Substitutions in a minibinder against an enoyl reductase-like protein

The target is an enoyl reductase-like protein from Afipia.

Target sequence: MTRFDVASLTIEGLLERYAQLSIRQGAAADLVKTSLVNRLGDQIYEISKELKRRPDDRGRALMKLFDHPNVQVRLNAARSLMSVFPEEARQQIQAIANSGSYPQSIDAGLYLSSLDGELSDLLRR

Starting sequence of the 68-residue minibinder: SLAKIIERLIKLLMDQSDKMDPELAKSLKDNKEEFEKVVKSKKDDEKSEDIKFNILQMLLRIYRIINS

Predicted complex (target, then binder):
């Protein structure tokens, strides 16, 4: 996906693409496909940036993905929202960390530790 | 910070490289310099933090593989 392509999509189209890319990214991460994880991450970031740029939305639409059945989609959406809706984003990340939806629950827990400035690694749990 | 967690994970995984499939150990070794460069940049903008999280996820999956 190019920058031009994201600007041409509706909000609903951006959310659908974001979710599809996030599902693929989670699967790529499980297989340790580093180049693919990075390329998908760049595309996901560009969609989040476009949603945040839109004056009537400013990223708010990503909250609709908090109910998505795929945990990687939910985690990515919450992380994207940290800069613009940090209270809502943090609550969602905490919910994922508490959910036991392995392996992303571990990712979420460590992300929260990083936000709090703790040096705790996965060894703390 | 993500940077500190990533640094600890890299050290932990490098200390356990003998437990890795050789292809995985090589991939970690080949990418280690890039990961450390990202971590040491001290950039905290949104894109940089997103890249660090992607690194974290990959390191956690490697950790899962060697401890499964």
């Amino acid at each position: 996906m190019t920058r031009f392509d994201v600007a041409s999509l509706t909000i609903e189209g951006l959310l659908e693409r974001y979710a599809q890319l996030s599902i693929r990214q989670g699967a790529a991460a499980d297989l340790v496909k580093t180049s693919l994880v990075n390329r998908l991450g760049d595309q996901i970031y560009e969609i989040s940036k476009e949603l945040k740029r839109r004056p009537d939305d400013r990223g708010r639409a990503l909250m609709k993905l908090f109910d998505h059945p795929n945990v990687q989609v939910r985690l990515n959406a919450a992380r994207s929202l940290m800069s613009v809706f940090p209270e809502e984003a943090r609550q969602q990340i905490q919910a994922i960390a508490n959910s036991g939806s392995y392996p992303q629950s571990i990712d979420a827990g460590l992300y929260l530790s990083s936000l709090d400035g703790e040096l705790s690694d996965l060894l703390r749990r | 910070s993500l940077a500190k967690i990533i640094e600890r994970l890299i050290k932990l995984l490098m200390d356990q490289s003998d437990k890795m499939d050789p292809e995985l150990a090589k991939s970690l070794k080949d990418n280690k310099e890039e990961f450390e460069k990202v971590v040491k940049s001290k950039k905290d903008d949104e894109k940089s933090e997103d890249i660090k999280f992607n690194i974290l996820q990959m390191l956690l999956r490697i950790y899962r593989i060697i401890n499964s």

All structures and binding outcomes here are computational estimates, and none has been measured.

Round 1 introduces p.Asn31Asp into helix 2 of the starting design, the initial reference, and predicted affinity is essentially unchanged. Binder Asn31 only grazes target Thr34, whereas the aspartate rests against it and forms a hydrogen bond. However, the binder shifts and its Leu2 and Ile5 leave target Ser114, which may offset the gain. The substitution is not kept.

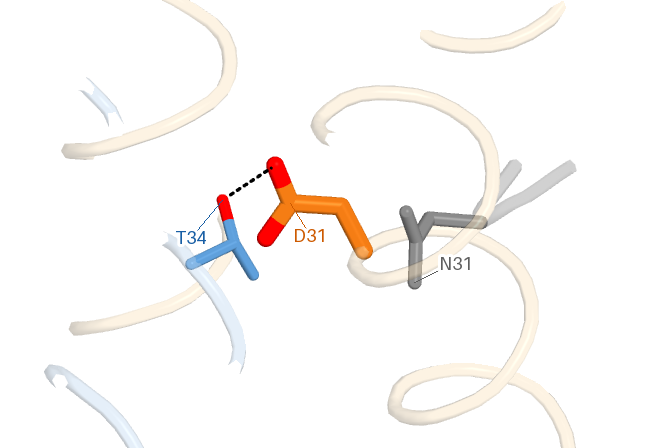
Binder p.Asn31Asp beside target Thr34, with the old side chain in gray, the new one in orange and the target in blue. Throughout, dashed lines are the polar contacts of just the one model drawn; the text counts only contacts that most of the models share.

In round 2, p.Asp50Phe in helix 3 is predicted to impair binding severely. Binder Asp50 forms a salt bridge with target Arg79. Phenylalanine instead lies against target Ile44, Tyr45 and Arg79, with a backbone hydrogen bond to the arginine, while contacts near the binder's N terminus are lost. The added nonpolar surface apparently cannot replace the charge pair.

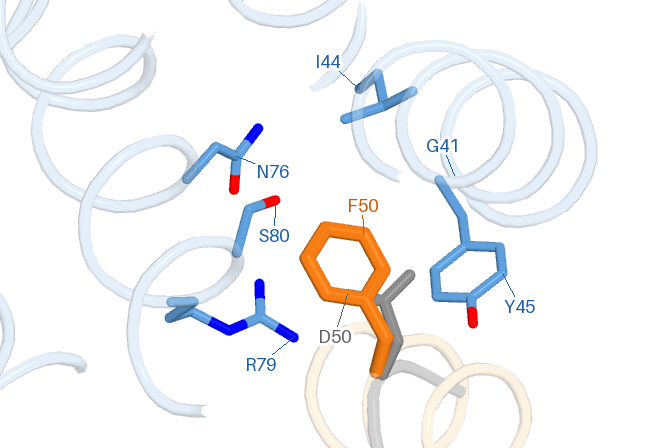
Binder p.Asp50Phe with target Ile44, Tyr45 and Arg79.

Round 3 combines p.Ile5Ala in helix 1 with p.Ile51Arg in helix 3, and predicted affinity is much lower. In the reference, binder Ile5 touches target Ser114, and binder Ile51 has no consistent partner on the target. The variant cannot be placed reliably, so this round does not show which substitution is responsible.

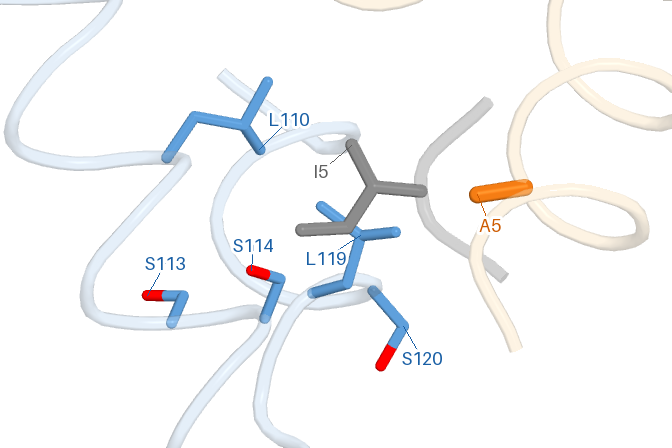
Binder p.Ile5Ala with target Leu110, Ser114 and Leu119.

Round 4 pairs p.Gln57Thr and p.Met58Leu in helix 3, which together are predicted to impair binding. The shorter threonine still touches target Asp107 but lacks the glutamine's hydrogen bonds to target Gln72 and Asp107. Leucine preserves the methionine's contacts with target Thr34 and Val37 and adds Ala29. The missing hydrogen bonds are a plausible cause, although the binder also moves and the two effects are not separated.

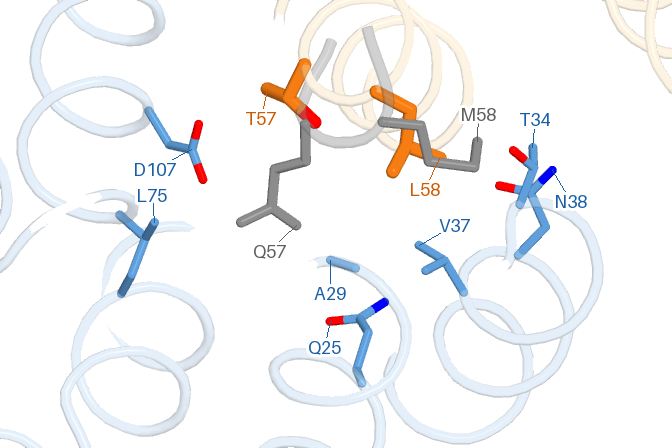
Binder p.Gln57Thr and p.Met58Leu with target Ala29, Thr34, Val37 and Asp107.

With p.Lys47Gln in helix 3, round 5 gives a much lower predicted affinity. Binder Lys47 lies against target Tyr45 in the reference. Glutamine is shorter and uncharged, but no dependable model of the complex emerges, and the contacts leave the size of the loss unexplained.

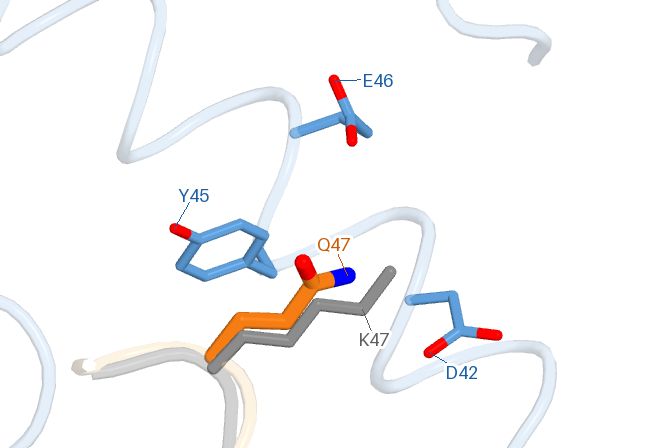
Binder p.Lys47Gln with target Asp42, Tyr45 and Glu46.

Round 6 tests p.Ser1Thr at the N terminus with p.Tyr63Ser in helix 3, leaving predicted binding about the same. Threonine loses the backbone hydrogen bond to target Ser114, and the small serine gives up the tyrosine's contact with target Leu122. New hydrogen bonds, from binder Asn31 to target Thr34 and from binder Arg64 to target Tyr102, may compensate, or the lost contacts may matter little. Neither substitution is retained.

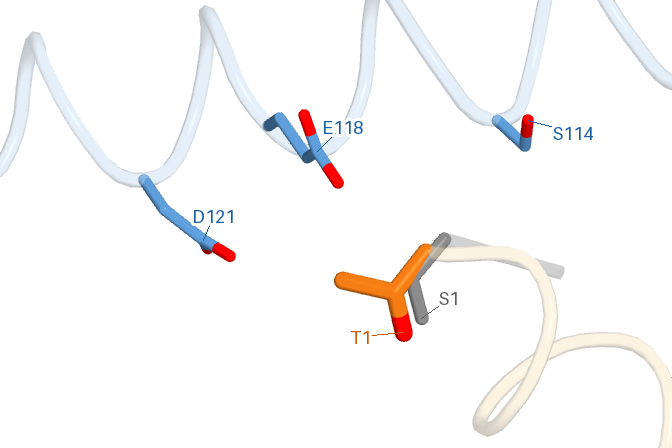
Binder p.Ser1Thr with target Ser114, Glu118 and Asp121.

In round 7, p.Ile51Arg alone is predicted to impair binding greatly. As in round 3, the binder has no reliable placement, so this substitution could account for that earlier loss. Because the isoleucine makes no persistent target contact, the effect may be indirect: a long, charged side chain could disturb the binder's own packing.

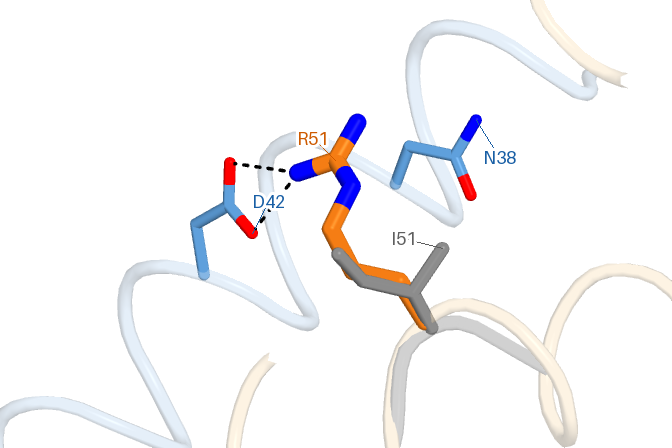
Binder p.Ile51Arg with target Asn38 and Asp42.

Round 8 makes p.Asp50Glu and p.Phe53Arg in helix 3, and predicted affinity is far lower. Glutamate keeps the negative charge yet loses the salt bridge to target Arg79. Binder Phe53 sits among target Leu75, Arg79, Asp107 and Tyr111, of which the new arginine touches only Tyr111. Either the longer acid or a positive charge in place of the ring near target Arg79 could be responsible.

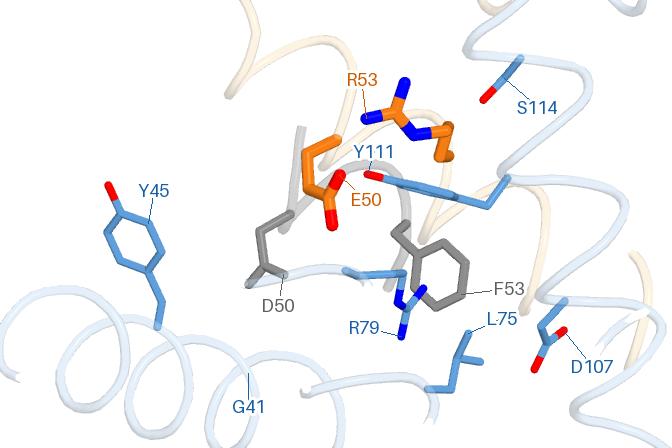
Binder p.Asp50Glu and p.Phe53Arg with target Leu75, Arg79, Asp107 and Tyr111.

The substitution in round 9, p.Arg61Met in helix 3, sharply lowers predicted affinity. Binder Arg61 forms salt bridges with target Asp30 and Asp107. Methionine touches target Asp30, Val32 and Pro103 but has no charge to offer this acidic patch. Binder Arg64 takes over the pairing with target Asp107, apparently without making up the loss.

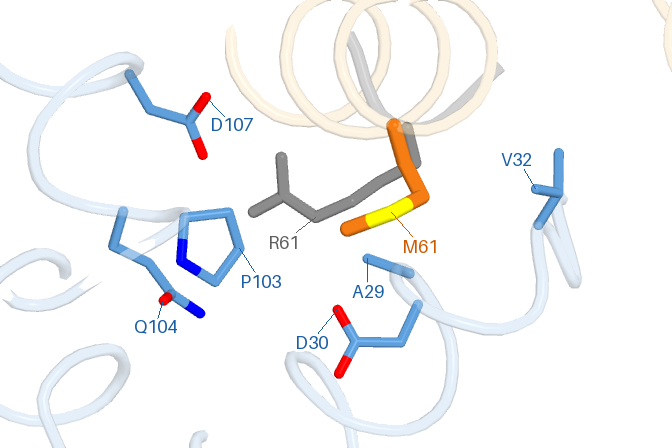
Binder p.Arg61Met with target Asp30, Val32, Pro103 and Asp107.

Round 10, still on the starting design, combines p.Ile5Ala in helix 1 with p.Lys40Ala in helix 2 and is predicted to improve binding. Binder Ala5 meets target Leu119, where the isoleucine met Ser114, and binder position 40 has no consistent target contact before or after. Elsewhere, binder Asn31 gains a hydrogen bond to target Thr34. Alanine favors helices and might help the binder settle, but neither substitution can be credited separately. Both enter the new reference.

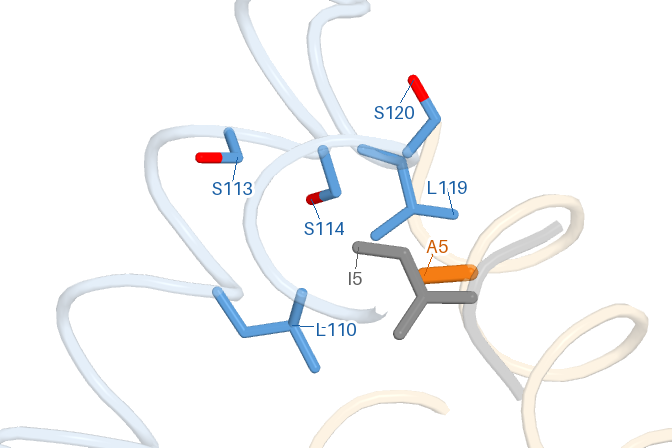
Binder p.Ile5Ala with target Ser114, Leu119 and Ser120.

In round 11, p.Lys47Leu and p.Arg61Met together give a far lower predicted affinity. In the current reference, binder Lys47 pairs with target Asp42, and binder Arg61 with target Asp30 and Asp107. Neither replacement can form a salt bridge, and the variant's position on the target is uncertain. Round 9 suggests that losing the arginine could suffice.

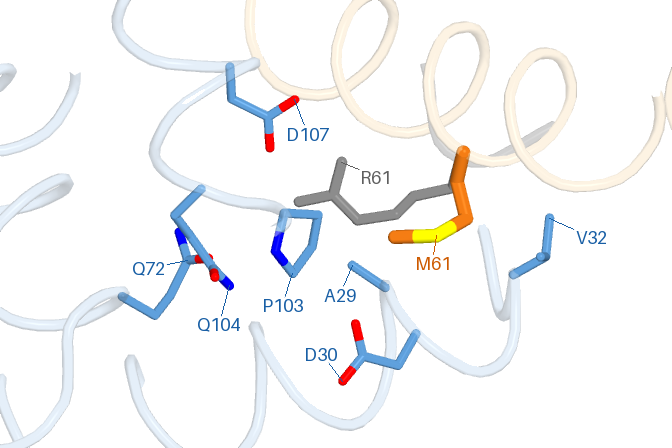
Binder p.Arg61Met with target Ala29, Asp30, Pro103 and Asp107.

Round 12 applies p.Asp50Phe to the updated reference, and it is again predicted to impair binding severely. The ring contacts target Gly41, Ile44, Tyr45 and Arg79, but the salt bridge to Arg79 disappears, as does that between binder Lys47 and target Asp42. The same result on two backgrounds suggests that charge pairing matters more here than bulk.

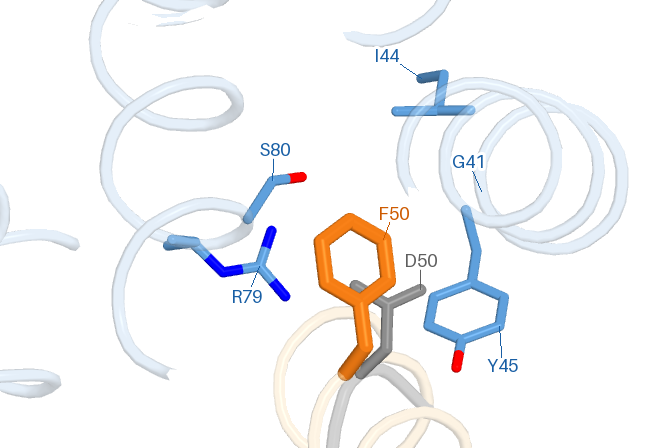
Binder p.Asp50Phe with target Gly41, Ile44, Tyr45 and Arg79.

Round 13 tests p.Met58Leu alone, and predicted affinity is higher. Leucine keeps the methionine's contacts with target Val32, Thr34 and Val37 but not Ala29, while binder Asn54 comes to rest against target Val37. A branched, less flexible side chain may fit this largely nonpolar patch better. The result also points to p.Gln57Thr as the liability in round 4, although the background differs. Leu58 is carried into the reference.

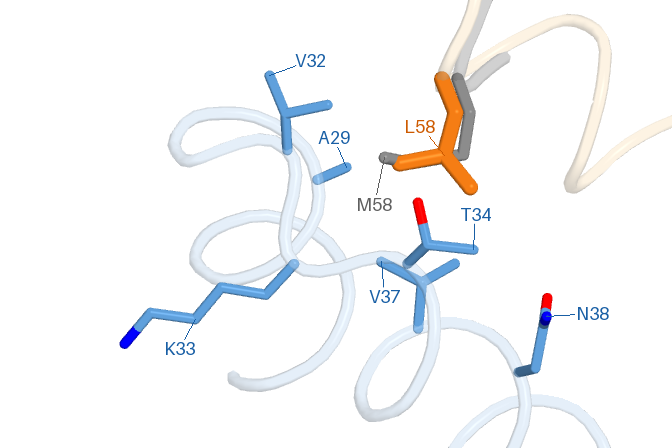
Binder p.Met58Leu with target Ala29, Val32, Thr34 and Val37.

In round 14, p.Lys4Thr in helix 1 and p.Lys47Leu in helix 3 have little net effect on predicted binding. Threonine gains a contact with target Leu119 that binder Lys4 lacks in the reference. Leucine stays against target Tyr45 but loses the salt bridge to target Asp42. That bridge thus seems dispensable, at least alongside p.Lys4Thr, and loss of charge alone is unlikely to explain round 5. The reference stays as it is.

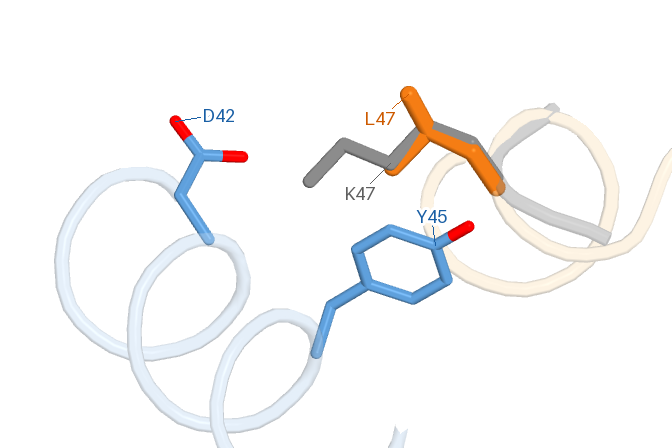
Binder p.Lys47Leu with target Asp42 and Tyr45.

Round 15 introduces p.Phe53Val, which is predicted to impair binding greatly. Valine still touches target Arg79 and Tyr111 but no longer reaches Leu75 or Asp107, and binder Ser1 and Leu2 lose their contacts too. A small hydrophobic side chain appears unable to fill the space that the aromatic ring occupies.

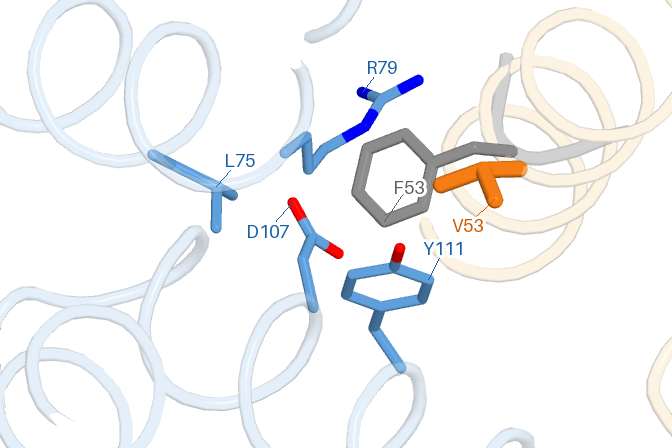
Binder p.Phe53Val with target Leu75, Arg79, Asp107 and Tyr111.

With p.Leu58His in round 16, predicted affinity is much lower. The leucine nestles among target Val32, Thr34 and Val37, whereas the histidine variant yields no trustworthy arrangement. A rigid, polar ring may be poorly suited to a patch that accepts methionine and leucine.

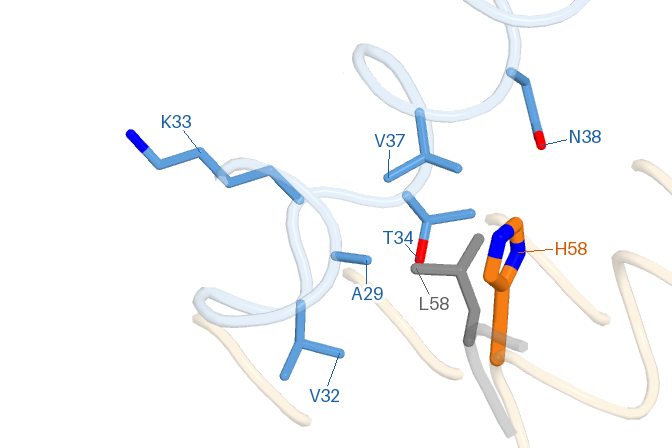
Binder p.Leu58His with target Val32, Thr34 and Val37.

Round 17 combines p.Ser1Asn with p.Arg61His, and a large loss of affinity is predicted. Asparagine lacks the serine's backbone hydrogen bond to target Ser114. Histidine, shorter than arginine and mostly neutral, touches only target Ala29 and forms no salt bridge with Asp30 or Asp107. Rounds 6 and 9 make binder position 61 the likelier cause, though it is not isolated here.

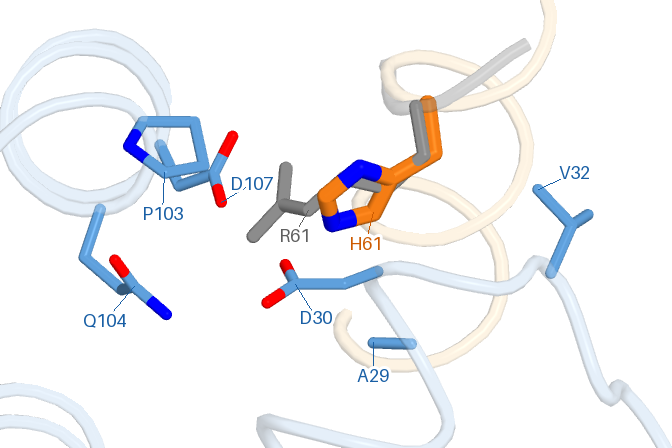
Binder p.Arg61His with target Ala29, Asp30 and Asp107.

The best design overall is the reference from round 13, carrying p.Ile5Ala, p.Lys40Ala and p.Met58Leu. Its predicted affinity is much higher than that of the starting design, and its interface is modelled with confidence.

Final sequence: SLAKAIERLIKLLMDQSDKMDPELAKSLKDNKEEFEKVVASKKDDEKSEDIKFNILQLLLRIYRIINS

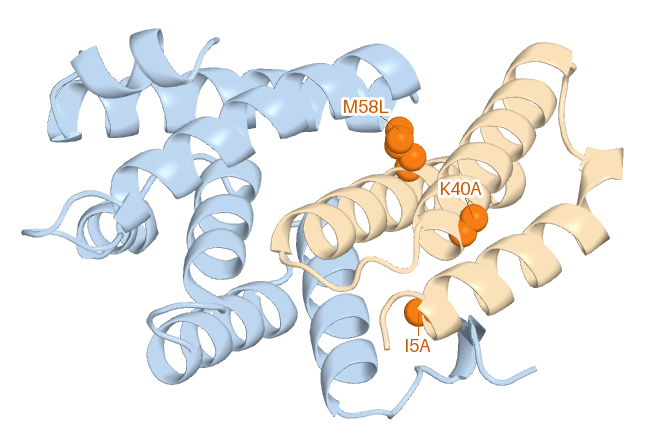
The final complex, with the target in pale blue, the binder in pale orange and the side chains that differ from the start as orange spheres.

The predictions favor an interface carried by binder helix 3. It needs a short acid at position 50 for target Arg79, an aromatic ring at 53 against target Leu75 and Tyr111, and arginine at 61 for target Asp30 and Asp107. An aliphatic side chain at 58, with leucine the best of those tried, suits target Val32, Thr34 and Val37. Glutamine at 57 probably contributes through its hydrogen bonds to target Gln72 and Asp107.

Elsewhere in the binder, alanines at 5 and 40 are favored as a pair, and positions 1, 4, 31 and 63 appear to tolerate some change. Position 47, against target Tyr45, accepts lysine, or leucine alongside p.Lys4Thr, but not glutamine. The predictions argue against trading the salt bridges at 50 or 61 for nonpolar contact, shrinking the side chain at 53, or placing histidine at 58 or arginine at 51.